Scientist: This site on a Flavobacteriales transcription elongation factor mixes hydrophobic helix and strand surfaces with charged and polar groups. How can a nanobody cover the former while keeping the latter hydrogen-bonded?

The target sequence is MEKLQLKKDILEAGKAKMEGVVNDFQERVNELKAAAGNDMQEIASQSESRTGSDIEFMDSLATQLDFAINELETLNRVDINTKHNKVEFGSVVVTDKRNLFVSTGIEEFEVGDKKYFGLSAQAPLYKNMAGCSQGDKVSFNGIEYKVLEVF

The starting nanobody is QVQLQESGGGLVQAGGSLRLSCAASGRSISSYSMGWFRQAPGKEREFVAAVTKSGGLTYNADSVKGRFTISRDNAKNTVSLQMNSLKPEDTAVYYCAASLFLGWDEPLYLYWGQGTQVTVSS

The two are predicted to dock like this:
Amino acid sequence: MEKLQLKKDILEAGKAKMEGVVNDFQERVNELKAAAGNDMQEIASQSESRTGSDIEFMDSLATQLDFAINELETLNRVDINTKHNKVEFGSVVVTDKRNLFVSTGIEEFEVGDKKYFGLSAQAPLYKNMAGCSQGDKVSFNGIEYKVLEVF
Amino acid sequence: QVQLQESGGGLVQAGGSLRLSCAASGRSISSYSMGWFRQAPGKEREFVAAVTKSGGLTYNADSVKGRFTISRDNAKNTVSLQMNSLKPEDTAVYYCAASLFLGWDEPLYLYWGQGTQVTVSS
């Protein structure tokens, strides 16, 4: 199987995983908005001010939704037709510990019988791995990663 | 809906160790990425460590690299921070936090604990 087709499958699985997270978040926001008509304070069981506290909480939710939208846009910018030979944005990094897709922070997802994590360029682990090639070793948090393949 | 409560803070000598615990109630933390942040007096709150929902990946800030270990126990609904080789610079209020999104920026975290004081003396 060609590596570009595998990368396409990885990108689509990662998008689906992130979209699921965004949908769960949107459902939470909708539940909180519905509760606002009757006493929206699902964070606290005690009575609190609903004007200032509610506004600040909703602003936080809006910020997190904006972040989620930006992360999905970042995934859309991945060029699956580019082959990589070093760890950089858009690469898939196979290691002896974990398989990583350098894009955004994405929880574990499966493609075939293999598991992948999305790795953001802002992640501490990425900063230690950036620019590495097949055969390189990277130490992070007391764990040694051996880069087995990059594509 | 998720309420978080930290414990395990206190006074410790430089070079010592502490283990912070964060107990969650309301909902299972299995649906959240979990993190620890800290705030020293007069400073902005800063990222310390994060762990994925499964526990499969952990992340530490450079300032605590090799000294702190975040872990989670979804069955007990807890998150822990093992802090070794403590330095006076680690003195801060430590906060447990939960997010639907894996990240290290404070605005990504929806639920926060009240904080627990850690003081490292020379």

Colleague: It starts with CDR3 against the helices, CDR2 against strands and loops, and CDR1 near the target's R28 and E107. Numbering is sequential along each chain. All structures and outcomes here are computed, and none has been measured.

Scientist: What does L57F do in CDR2?

Colleague: It is expected to reduce affinity. The binder's L57 rests against the target's F117. Phenylalanine keeps the hydrophobicity but adds a rigid ring that may fit poorly, though the variant has no reliable pose to show this.

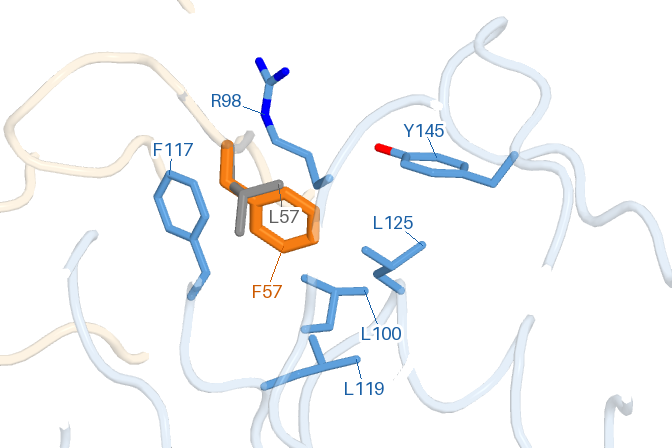
L57F, overlaid on the earlier pose near target L100 and F117, with the old side chain gray, the new one orange and target residues blue. In every panel, a dashed line is a polar contact in that particular model; some don't hold up in repeat predictions, and the text doesn't count them.

Scientist: And Y59D, in the same loop?

Colleague: That is expected to enhance affinity greatly. Tyrosine lies against the target's A123, P124 and L125. Aspartate gives up A123 but hydrogen-bonds to the L125 backbone, plausibly as an acceptor for its amide. The binder's framework also gains contacts with target F140 and N141, while its F101 loses target Q64 and F67. This becomes the current lead.

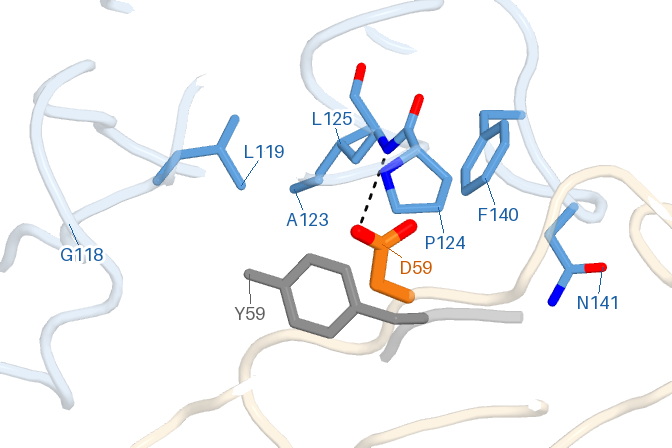
Y59D beside target A123, P124 and L125.

Scientist: What about K53R+L57G+F101H?

Colleague: A large reduction in affinity is expected, with no dependable pose. The substitutions alter the lysine on target E107, remove the leucine on target L100 and F117, and put a polar ring where phenylalanine meets target M18, V21 and F25. Their effects cannot be separated.

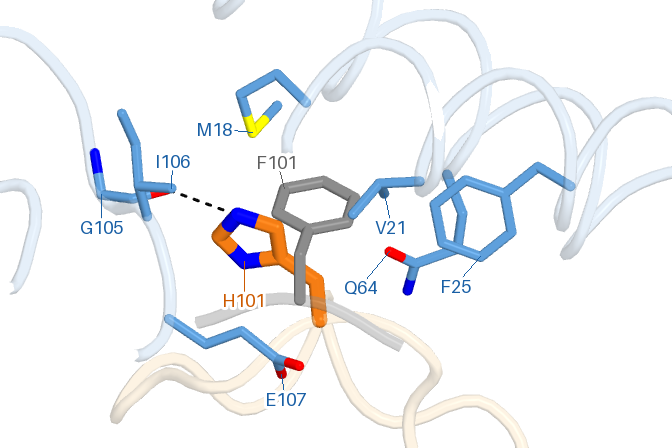
F101H with target M18, V21 and F25.

Scientist: How does K53Q+T58I+L110W fare?

Colleague: It is expected to reduce affinity sharply, and its placement is uncertain. The binder's T58 has no persistent target contact, but K53 engages target E107, and L110 sits against target F57, L61 and Q64. Losing the charge or crowding that helix could each contribute.

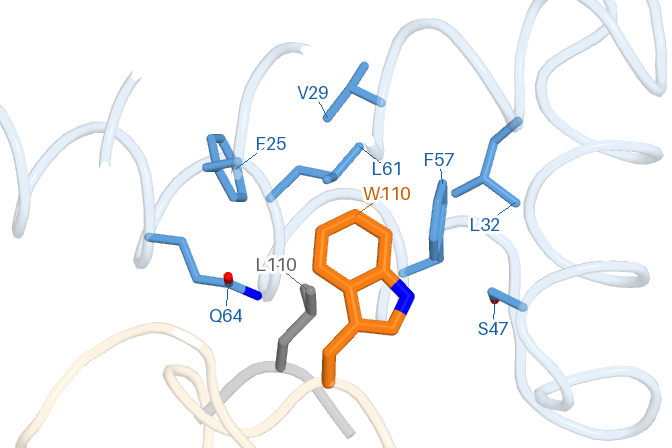
L110W with target F57, L61 and Q64.

Scientist: What happens with F101L in CDR3?

Colleague: Affinity is expected to rise. Leucine keeps the target's M18, V21 and F25 and adds A68, suggesting that a smaller aliphatic side chain settles better between these helices. The binder's L110 gains target S60, while its P107 loses target F67. The current lead now carries Y59D+F101L.

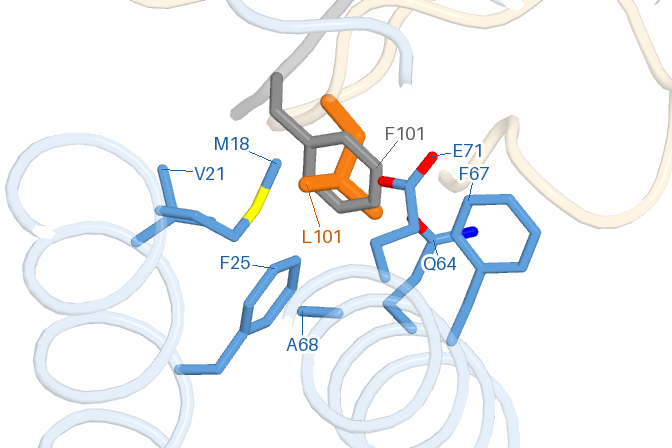
F101L among target M18, V21, F25 and A68.

Scientist: And L57F on this background?

Colleague: It is expected to reduce affinity substantially. The ring keeps target F117 but trades target L100 for L125. Further away, the binder's L110 leaves target F57 and S60 for F25. The extra bulk may shift how the whole nanobody sits.

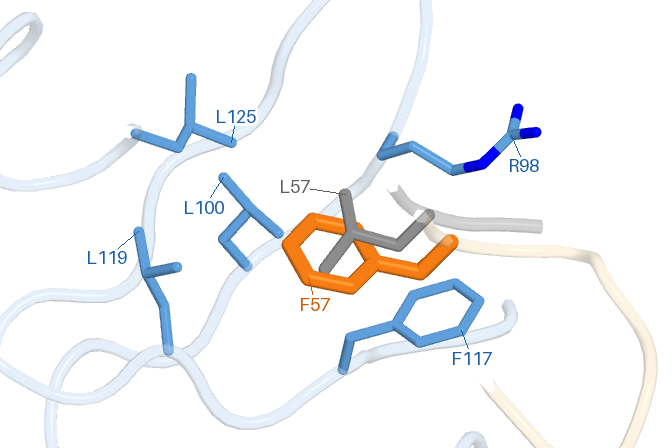
L57F near target L100, F117 and L125.

Scientist: What about K53A alone?

Colleague: A steep drop in affinity is expected. Alanine retains the backbone hydrogen bond to target E107 but loses lysine's packing against it, along with the positive charge. The binder's L57 also loses target L100, and its D59 loses target L125. The long side chain seems to help hold CDR2 in place.

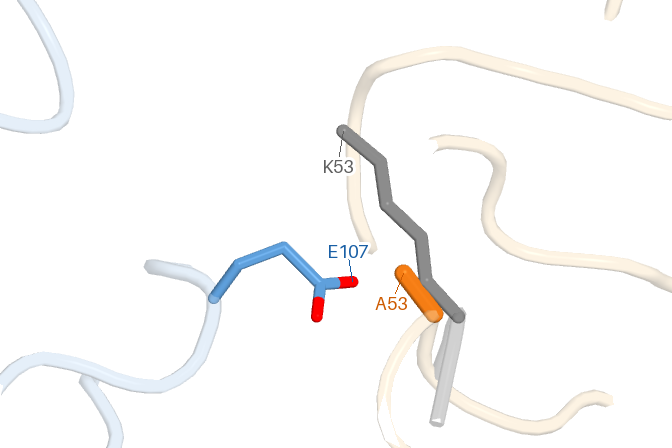
K53A beside target E107.

Scientist: Then S33K, in CDR1?

Colleague: This is expected to reduce affinity greatly. Serine hydrogen-bonds to target E107, whereas the lysine variant has no trustworthy pose. Although its charge complements glutamate, lysine may be too long for a spot that a short hydroxyl side chain already reaches.

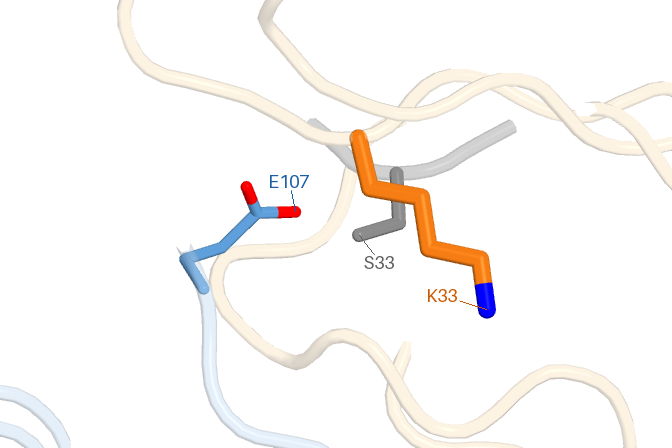
S33K beside target E107.

Scientist: What does the binder's L100F do?

Colleague: Affinity is expected to stay about the same. Both side chains lie against the target's F25 and R28, so the ring finds no new partner. The current lead keeps leucine.

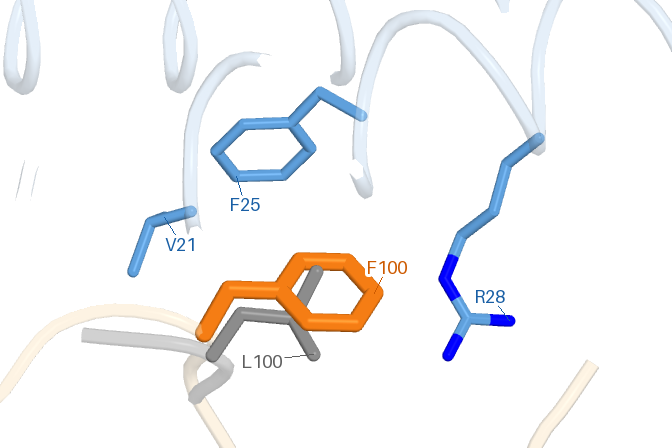
Binder L100F with target F25 and R28.

Scientist: And W104H, further along CDR3?

Colleague: The expected result is a large reduction in affinity, without a credible pose. Tryptophan spans the target's G105, L119, S120, A123 and P124. A smaller, more polar histidine probably cannot cover that surface.

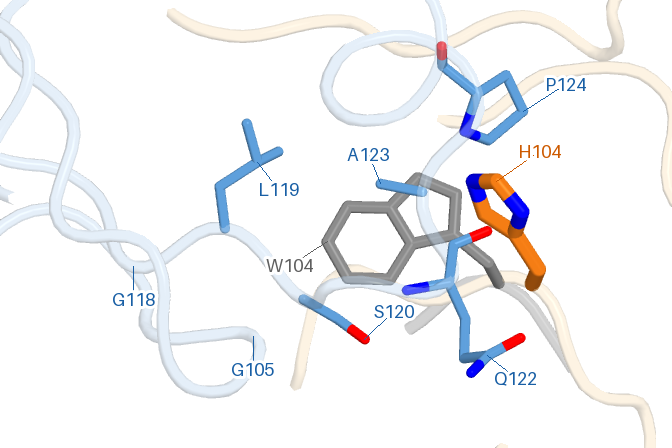
W104H, overlaid on the earlier pose near target G105, L119, S120, A123 and P124.

Scientist: How about S99A, also in CDR3?

Colleague: It is expected to reduce affinity sharply, and no convincing pose emerges. Serine only grazes target Q64, so the contacts do not explain this. Its hydroxyl might support the loop's shape.

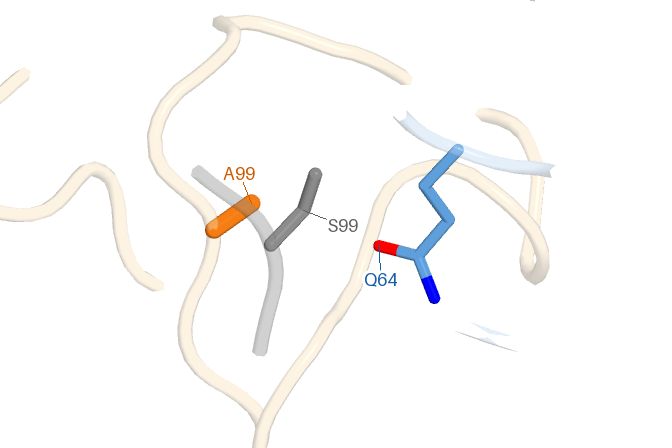
S99A near target Q64.

Scientist: What comes of S31D+S33T+S54G?

Colleague: Together they are expected to enhance affinity. Threonine preserves the hydrogen bond to target E107, position 31 makes no lasting contact either way, and glycine drops serine's marginal contact with target E108. The binder's Y32 gains a hydrogen bond to target R28, while its L102 loses E107. No single substitution can take the credit, and all three join the current lead.

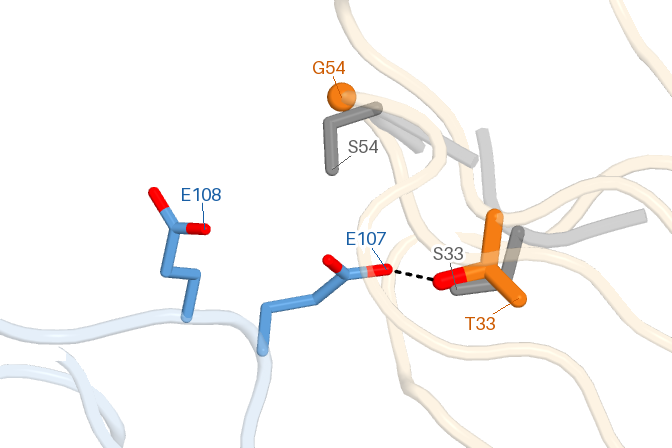
S33T and S54G near target E107 and E108.

Scientist: What about W104Y?

Colleague: Lower affinity is expected. Tyrosine keeps the target's A123 and P124 but loses G105, L119 and S120, and the binder's L57 slips off target L100. As with histidine, a single ring appears too small to replace the indole.

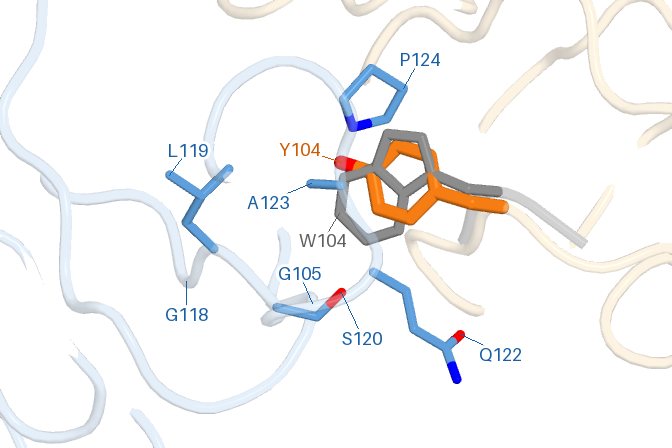
W104Y with target G105, L119, S120, A123 and P124.

Scientist: And L57T+D59K+Y109W?

Colleague: That combination is expected to reduce affinity severely, leaving the pose unresolved. It shrinks the leucine on target L100 and F117, reverses the charge at the target's L125 backbone, and enlarges a residue whose backbone bonds to target Q64. Lysine cannot accept a hydrogen bond as aspartate does, but its share of the loss is unknown.

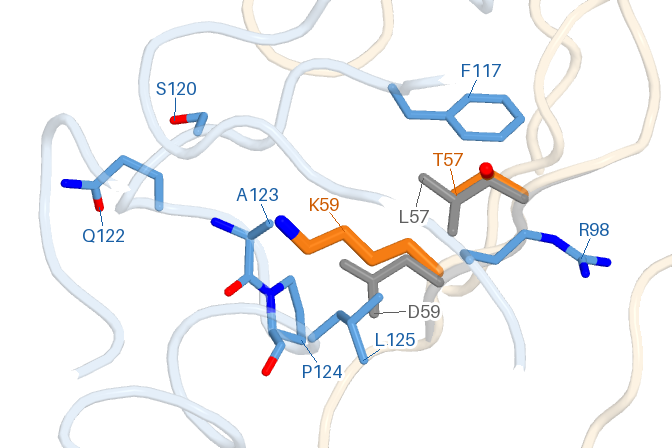
L57T and D59K, overlaid on the earlier pose near target F117, P124 and L125.

Scientist: How does K53G+G56L+L100A turn out?

Colleague: Affinity is expected to fall greatly, and the nanobody docks differently. Originally, positions 53 and 56 make backbone hydrogen bonds to target E107 and R98, respectively, and position 100 lies on target F25 and R28. Now the binder's G53 and A100 bond to target Q64, A100 touches target F67, and L56 meets target L32 and F57. These new contacts apparently do not compensate.

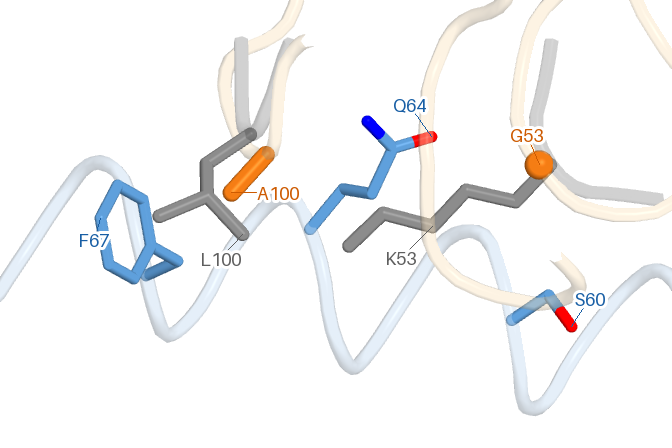
L100A and K53G near target Q64 and F67, with the old binder overlaid on the new pose.

Scientist: What about L101I?

Colleague: Essentially unchanged affinity is expected. Isoleucine loses target M18 but keeps V21, F25 and A68, so this patch seems to accept either branching pattern. Leucine stays in the current lead.

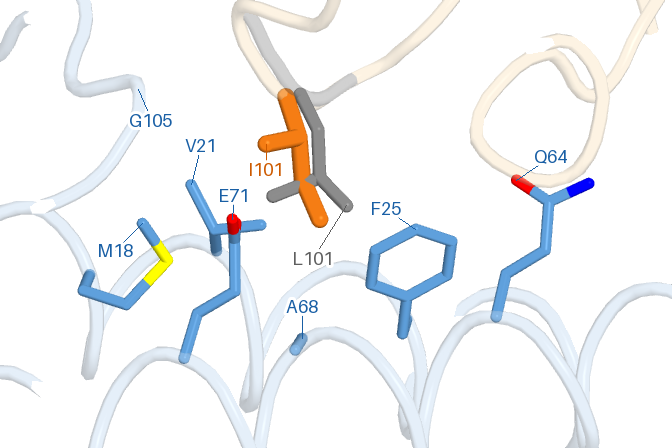
L101I among target M18, V21, F25 and A68.

Scientist: And T33S+T52S+D59Y?

Colleague: It is expected to reduce affinity greatly, with no reliable pose. Serine could still bond to target E107 from position 33, but position 52 loses a methyl group where it meets target E107 and F117. Tyrosine replaces the aspartate bonded to the target's L125 backbone. That reversal is a likely contributor given Y59D's earlier effect, though it is not isolated here.

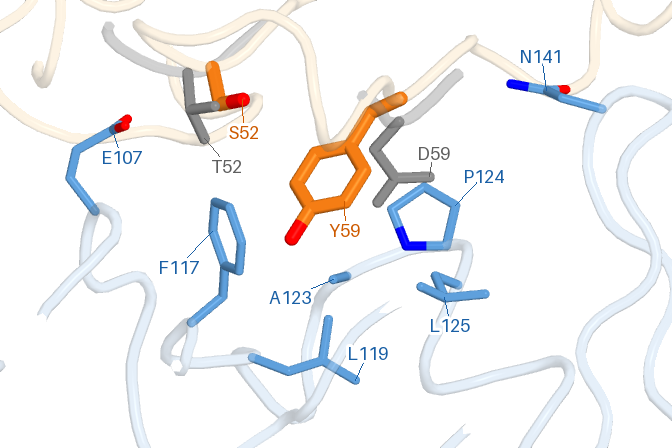
D59Y and T52S near target E107, F117, P124 and L125.

Scientist: Which design comes out best overall?

Colleague: The one carrying S31D+S33T+S54G+Y59D+F101L. It is expected to enhance affinity greatly over the start, and its interface is predicted with confidence.

Its sequence is QVQLQESGGGLVQAGGSLRLSCAASGRSISDYTMGWFRQAPGKEREFVAAVTKGGGLTDNADSVKGRFTISRDNAKNTVSLQMNSLKPEDTAVYYCAASLLLGWDEPLYLYWGQGTQVTVSS

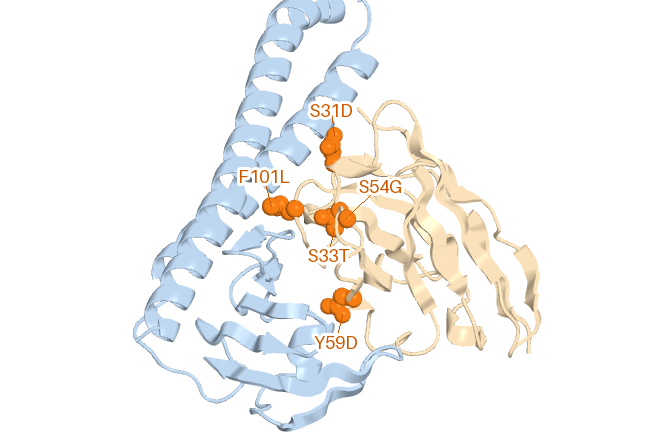
The final complex, with the target pale blue, the binder pale orange and side chains that differ from the start as orange spheres.

Scientist: So what does this target want from a binder?

Colleague: In CDR3, the predictions favor leucine or isoleucine at 101 against the target's M18, V21, F25 and A68 patch, and tryptophan at 104 across the surface from target G105 to P124. Binder position 100 accepts leucine or phenylalanine. Serine at 99 is worth keeping, and leucine at 110 covers target F57 and L61, although it is never varied alone.

In CDR1 and CDR2, they favor a short hydroxyl side chain at 33 and lysine at 53 around target E107, leucine at 57 on target L100 and F117, and aspartate at 59 for the target's L125 backbone. The adjoining framework adds hydrogen bonds to target N128 and N141.

They disfavor phenylalanine at 57, tyrosine at 59, smaller rings at 104, lysine at 33, and alanine at 53 or 99. Matching charge or hydrophobicity seems to help only when the side chain's size also fits.